Tuning a nanobody against a bacterial molybdopterin synthase sulfur carrier subunit

The target was the small bacterial protein that carries sulfur for molybdopterin synthesis.

Target sequence: MKILFFGRLKDITGVEEIEINGHENLESLKKFLIEKFPGLRREVFTIAINFEIAGDDIKLKQDDEIALLPPIAGG

Starting nanobody: QVQLQESGGGLVQPGGSLRLSCAASGRTSSTLAMSWFRQAPGKEREFVAVAYVRGGIKFYADSVQGRFTVSRDDAKNTVYLQMNSLKPEDTAVYYCAIYLEDSETPEPDYWGQGTQVTVSA

Modelled complex:
């Protein structure tokens, strides 16, 4: 699965994207990302899966494209 | 410094369509996202839609989901808002906003001057 980092999150990870083995759920994915990039542990970010905002209970697929987005205000 | 110029506003009947444009100029090479907000008379400015420059990622306010479409032309650094099935409640000044990659806050870094959209019988 492909992981994309946006805005300040790129500065924290040092990369724009990574390709990793698939995870079944967001909890597993977040744990892996924080272990790989500890600076993410204290960051607030939104997760989009295949161009849509993800709910907490979404199941992940091996070919998903996942974006970590800095929060942007609705006003 | 970035300048934003909206266009395409006007008067339209309920059920009609309009297409707004917002061109960004200046130091735009580090654009994260471009968005639309609106402000109706007597109300606070509210989010309408956002388009990120990478990945085709777009979000919409619930009140416009399915009726409005945001898009971007990367070569022109321009964001568009296609507004269909317009309602009187959509009457507002529509503002373009831009988020830069190096922004430290969730607030837009620059705003346009706005374009009026009026939906009236």

The target's site comprised strand residues F6, T46, A48 and L69, helical R8 and K10, loop residues G7, F51 and I53, and the tail from P70 to G75. Numbering runs sequentially along each chain rather than following an antibody scheme, and all mutations are in the nanobody. Every structure and outcome here was computed, and none was confirmed by experiment.

Round 1. L32I in CDR1 and R54Y in CDR2 changed two residues resting on target F6. R54 also hydrogen-bonded to the backbone of target F5 and E16, close to the like charge of K10. Predicted affinity went down, and the starting design remained the incumbent. No reliable pose emerged, though losing arginine's hydrogen bonds may have contributed.

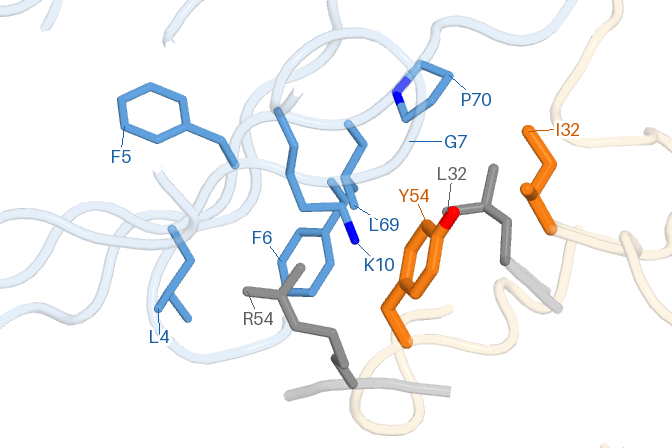
R54Y and L32I near target F5, F6 and K10, with old side chains gray, new ones orange and target residues blue. In every panel, a dashed line is a polar contact in that particular model; the text follows the consensus of the predictions, so the two can differ.

Round 2. V53L and G55V enlarged CDR2 residues, while E101D and E107D shortened CDR3 acids. E101 formed a salt bridge with target K10, G55 and E107 grazed target F51 and A73 respectively, and V53 had no steady partner. Under these mutations, modelled binding was worse. The complex was too uncertain to reveal which change mattered.

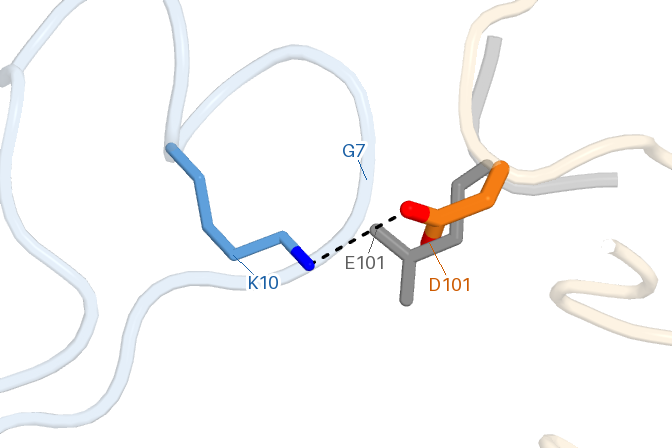
E101D beside target G7 and K10.

Round 3. Y52I and Y99F replaced two tyrosines lying against target I72. Y52 also touched target F6 and L69, and Y99 hydrogen-bonded to the A73 backbone. Incorporating the pair was predicted to reduce affinity. No dependable pose remained, possibly because a ring and both hydroxyls were gone.

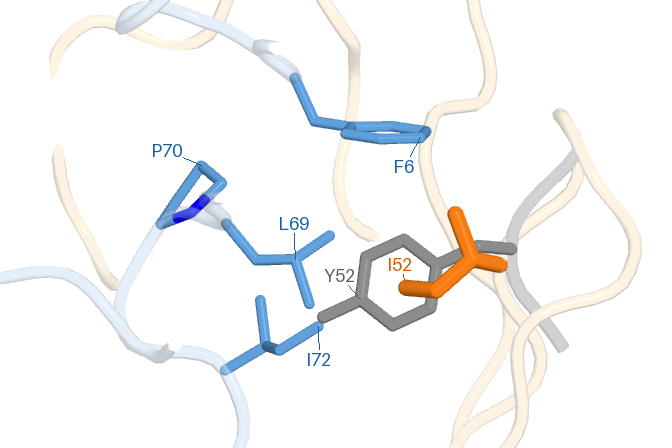
Y52I among target F6, L69, P70 and I72.

Round 4. V50T, R54K, G55A and I57V all fell in CDR2. V50 touched target I72, R54 held its backbone hydrogen bonds, G55 skimmed target F51, and I57 met F6, F51 and L69. The variant was predicted to bind more avidly and became the incumbent. T50 kept I72, K54 lost the hydrogen bonds, A55 reached F6, and V57 nestled among target A48, F51, I53 and L69. Nanobody L32 moved from target F6 to P70, and Y52 gained a hydrogen bond to the P70 backbone. The combination seemingly let the loop settle better on this hydrophobic surface.

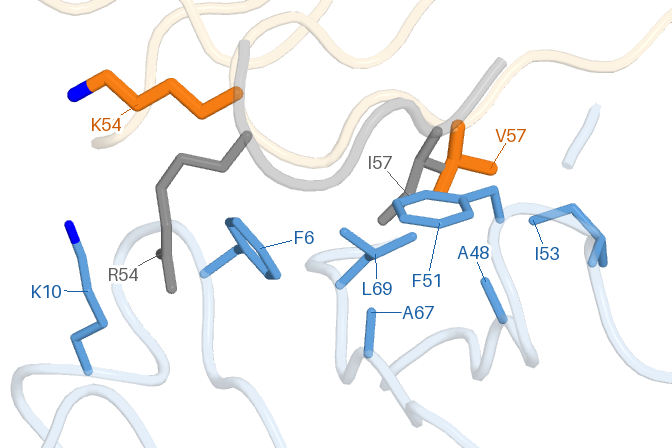
I57V and R54K with target F6, K10, A48, F51, I53 and L69.

Round 5. Y52K, F59I, Y99F and T105F came next. Y52 and Y99 gripped the target's tail and its backbone, F59 covered target I53, I72, G74 and G75, and T105 brushed P71. With these included, the binder was expected to fall far below the incumbent. No credible pose was found, but a lysine charge beside target L69 and I72 was a plausible liability.

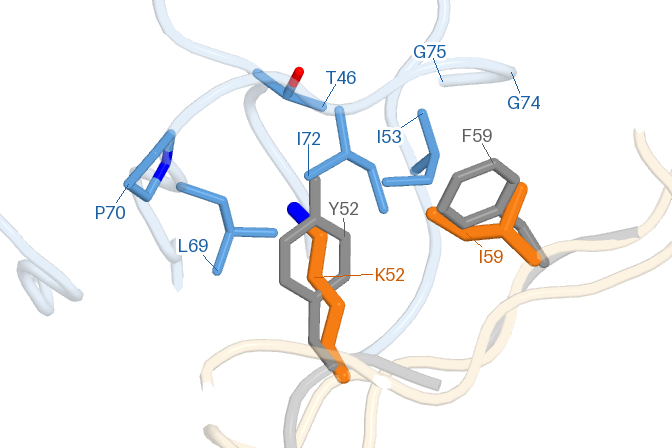
F59I and Y52K overlaid on the earlier pose, near target I53, L69 and I72.

Round 6. Y52S, G56M, K58R and P106Y spanned CDR2 and CDR3. Y52 contacted target L69, P70 and I72, while G56 and K58 grazed F51. P106 lay on target I72 and shared a backbone hydrogen bond with A73. Predicted affinity dropped sharply. The pose was unresolved, though serine could hardly have filled the tyrosine's space.

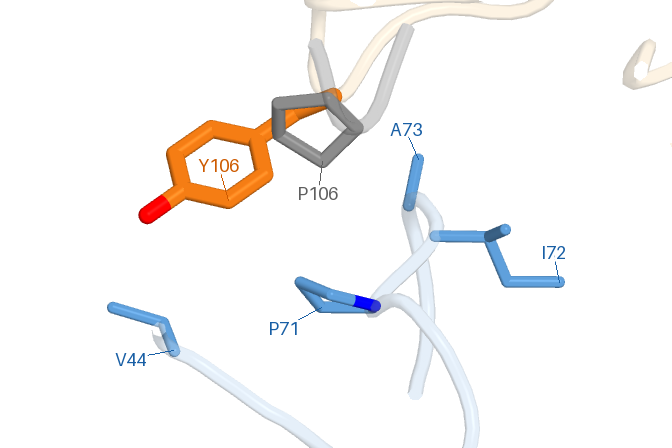
P106Y overlaid on the earlier pose, beside target P71, I72 and A73.

Round 7. Y52F and F59Y removed a hydroxyl from the ring bonded to target P70 and added one to the ring covering target I53 and the tail. Under this exchange, computed binding was far worse, with no trustworthy pose. Either the lost hydrogen bond or crowding at position 59 could have been responsible.

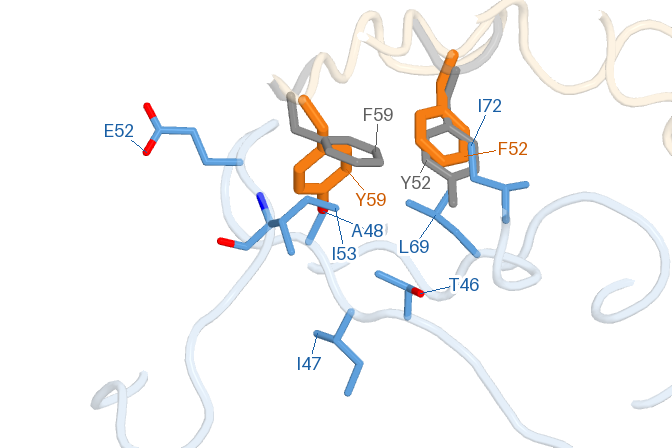
F59Y and Y52F overlaid on the earlier pose, near target I53, L69 and I72.

Round 8. F59H made the ring over target I53 and the tail more polar, and P106D put an acid in place of the proline against target I72 and A73. Incorporating both was predicted to boost affinity greatly, making this the incumbent. H59 kept only I53, while D106 formed a salt bridge with target R8 and leaned on P71. Framework F47 reached target I72 and E101 bonded to the G7 backbone, although Y99 lost its bond to A73. Charge pairing may have helped, but neither mutation was tested alone.

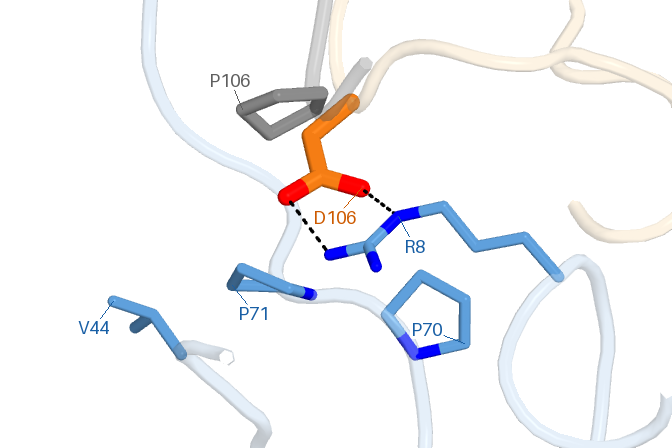
P106D near target R8, P70 and P71, with the old binder overlaid on the new pose.

Round 9. K54L and K58E replaced CDR2 lysines that only skimmed the target, K54 at F6 and K58 at F51 and I53. The variant was expected to bind less avidly than the incumbent. L54 made firmer contact with F6 and E58 still grazed I53, so the contacts did not explain the decline.

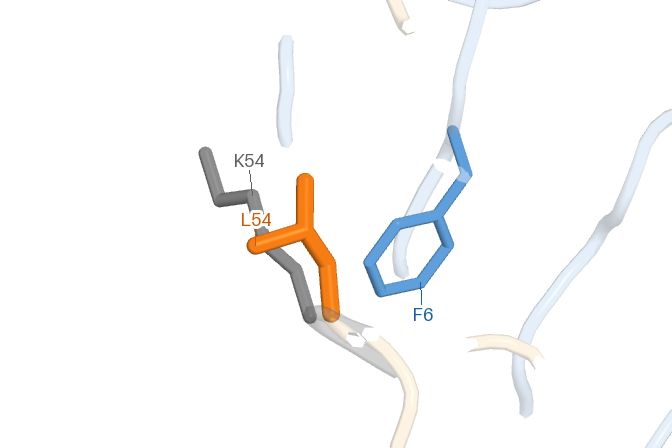
K54L beside target F6.

Round 10. K54H and V57Q altered the lysine near target F6 and the valine seated among target A48, F51, I53 and L69. With both included, the binder was predicted to underperform the incumbent by a wide margin. No convincing pose formed, perhaps because a longer, polar side chain fitted poorly in that greasy patch.

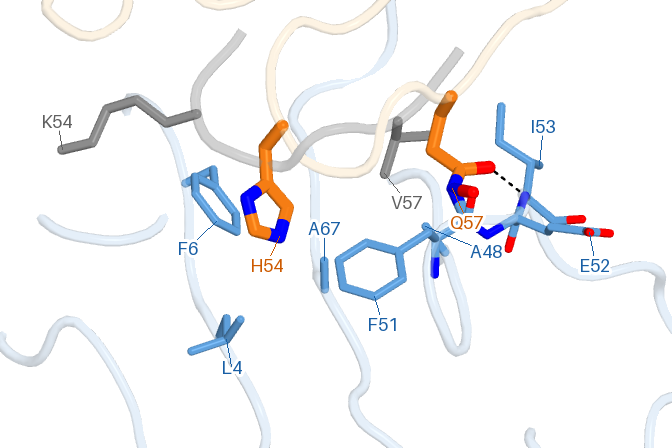
V57Q and K54H with target F6, A48, F51 and I53.

Round 11. A33S, S35R, Y52F and S103K involved all three CDRs. A33 and S35 brushed target I72, S103 brushed R8, and Y52 bonded to the P70 backbone. Predicted affinity fell steeply. F52 retained L69 and I72 but lost the hydrogen bond, S33 had no steady partner, and R35 and K103 made only glancing contacts. The bridge from D106 to target R8 vanished, as did Y99's contact with I72 and E101's bond to G7. The missing hydroxyl and the positive charge added near R8 were both suspects.

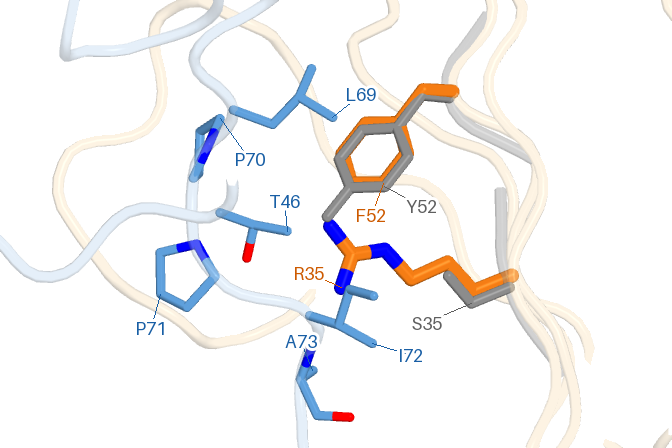
Y52F and S35R around target L69, P70, I72 and A73.

Round 12. K54G removed a side chain grazing target F6, and E101D shortened the acid that engaged target K10 and the G7 backbone. Under these mutations, modelled binding was worse. D101 preserved both interactions and G54 still grazed F6, leaving no clear explanation in the contacts.

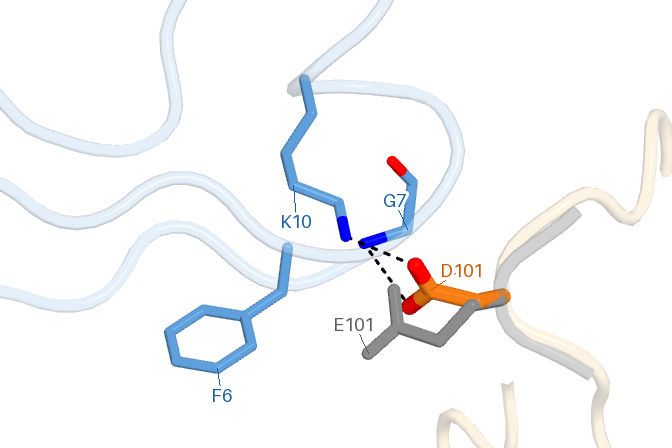
E101D with target F6, G7 and K10.

Round 13. S103N and D106P changed the serine near target R8 and the aspartate that paired with R8 and touched P71. Incorporating them was predicted to leave affinity about the same, and the incumbent stayed. The salt bridge disappeared, but N103 made a backbone hydrogen bond with R8, and P106 and Y99 bonded to the target's A73 backbone. These bonds apparently compensated, suggesting that the bridge was replaceable.

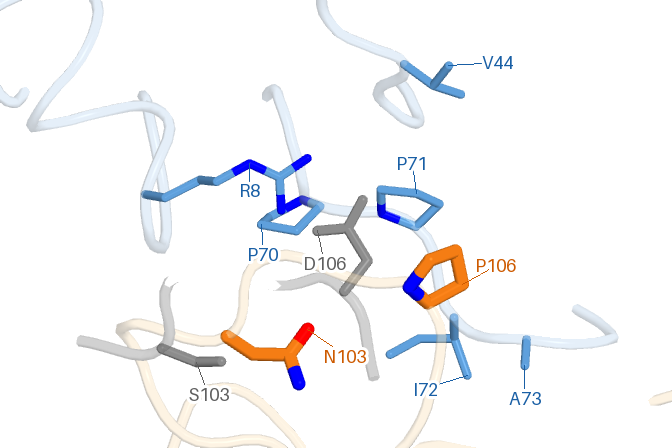
D106P and S103N near target R8, P71 and A73.

Round 14. S35T and Y99I flanked target I72, which S35 touched lightly and Y99 firmly. The variant was predicted to bind more avidly and took over as incumbent. T35, I99 and framework F37 all pressed on I72, and D106 added a backbone hydrogen bond with target A73. The two branched side chains probably allowed a snugger enclosure of the isoleucine.

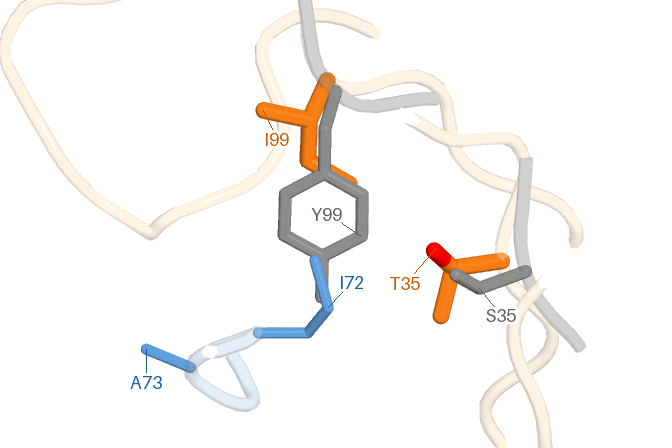
Y99I and S35T beside target I72 and A73.

Round 15. K54R, G56H, S103N and D106G came together. K54, G56 and S103 skimmed target F6, F51 and R8 respectively, while D106 engaged R8, P71 and A73. With all four included, the binder was expected to outbind the incumbent, which it replaced. H56 settled against F51, G106 kept only the A73 backbone bond, N103 grazed R8, and R54 sat near the like charge of target K10. Nanobody F47 gained target G74 and G75 and E107 gained A73, while T35 and F37 loosened their hold. The added ring and tail contacts may have outweighed the lost salt bridge.

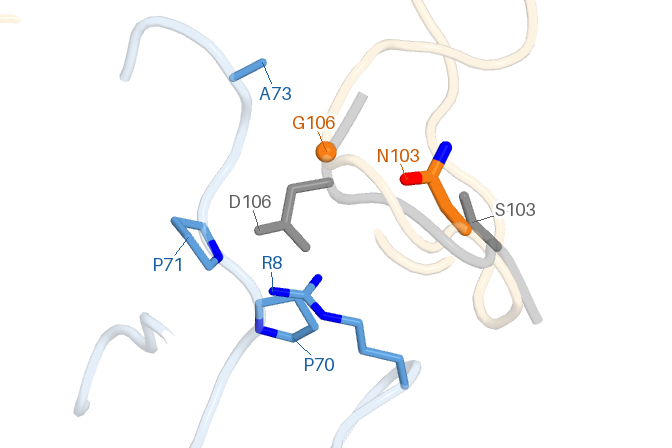
D106G and S103N near target R8, P71 and A73.

Round 16. T50G, Y52I, H56L and K58Y reworked CDR2. T50 touched target I72, Y52 held L69, P70 and I72, H56 met F51, and K58 brushed I53. Predicted affinity went far down. No pose was reliable, though stripping bulk from around I72 was a likely contributor.

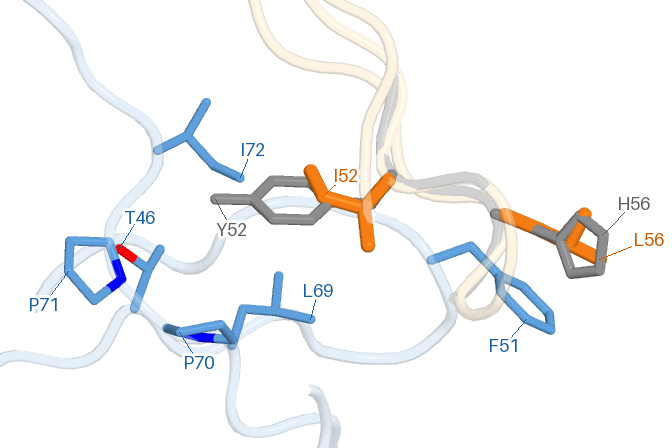
Y52I and H56L with target F51, L69, P70 and I72.

Round 17. T35N, Y52G, G106S and E107D surrounded the target's tail. T35 grazed target I72, Y52 held L69, P70 and I72, G106 bonded to A73, and E107 rested on A73. Under these mutations, computed binding was far worse. The pose was uncertain, but removing the tyrosine side chain presumably left a gap.

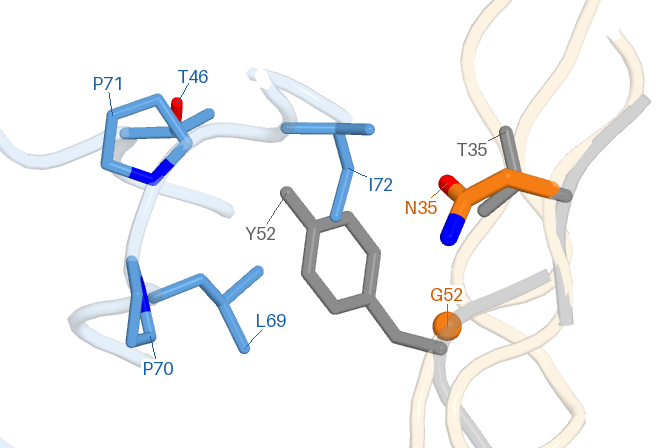
Y52G and T35N overlaid on the earlier pose, near target L69, P70 and I72.

The best design came from round 15 and had a confidently modelled interface, with predicted binding far better than the start. It carried S35T, V50T, G55A, G56H, I57V, F59H, Y99I, S103N and P106G, and position 54 had returned to arginine.

Final nanobody: QVQLQESGGGLVQPGGSLRLSCAASGRTSSTLAMTWFRQAPGKEREFVATAYVRAHVKHYADSVQGRFTVSRDDAKNTVYLQMNSLKPEDTAVYYCAIILEDNETGEPDYWGQGTQVTVSA

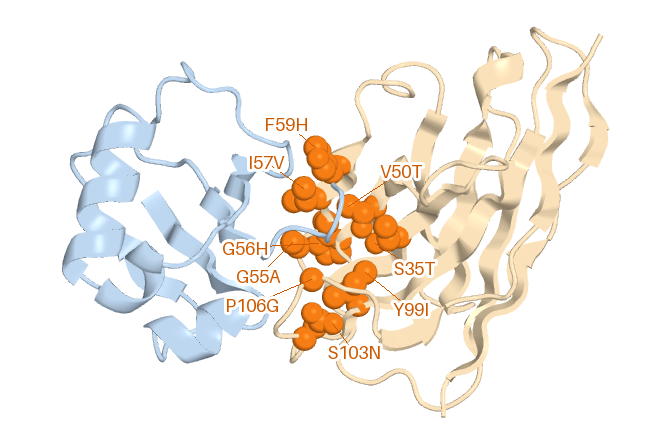
The whole final complex, with the target pale blue, the binder pale orange and side chains that differ from the start as orange spheres.

The predictions favored enclosing target I72 with nanobody F47, T50, Y52 and I99. Tyrosine at 52 supplied both a ring for packing and a hydrogen bond to target P70. Every variant replacing it fared worse, although each carried other mutations too. On the target's hydrophobic patch, the predictions favored a small alanine at 55 against F6, a compact valine at 57, and histidines at 56 and 59 against F51 and I53.

In CDR3, they favored glutamate at 101 facing target K10 and G7, and a backbone hydrogen bond from position 106 to target A73, while the salt bridge to target R8 appeared optional. With the caution that no mutation was isolated, they argued against a long polar residue at 57, added positive charge at 35 or 103, shortened acids at 101 or 107, and anything tried at 54 other than lysine or arginine.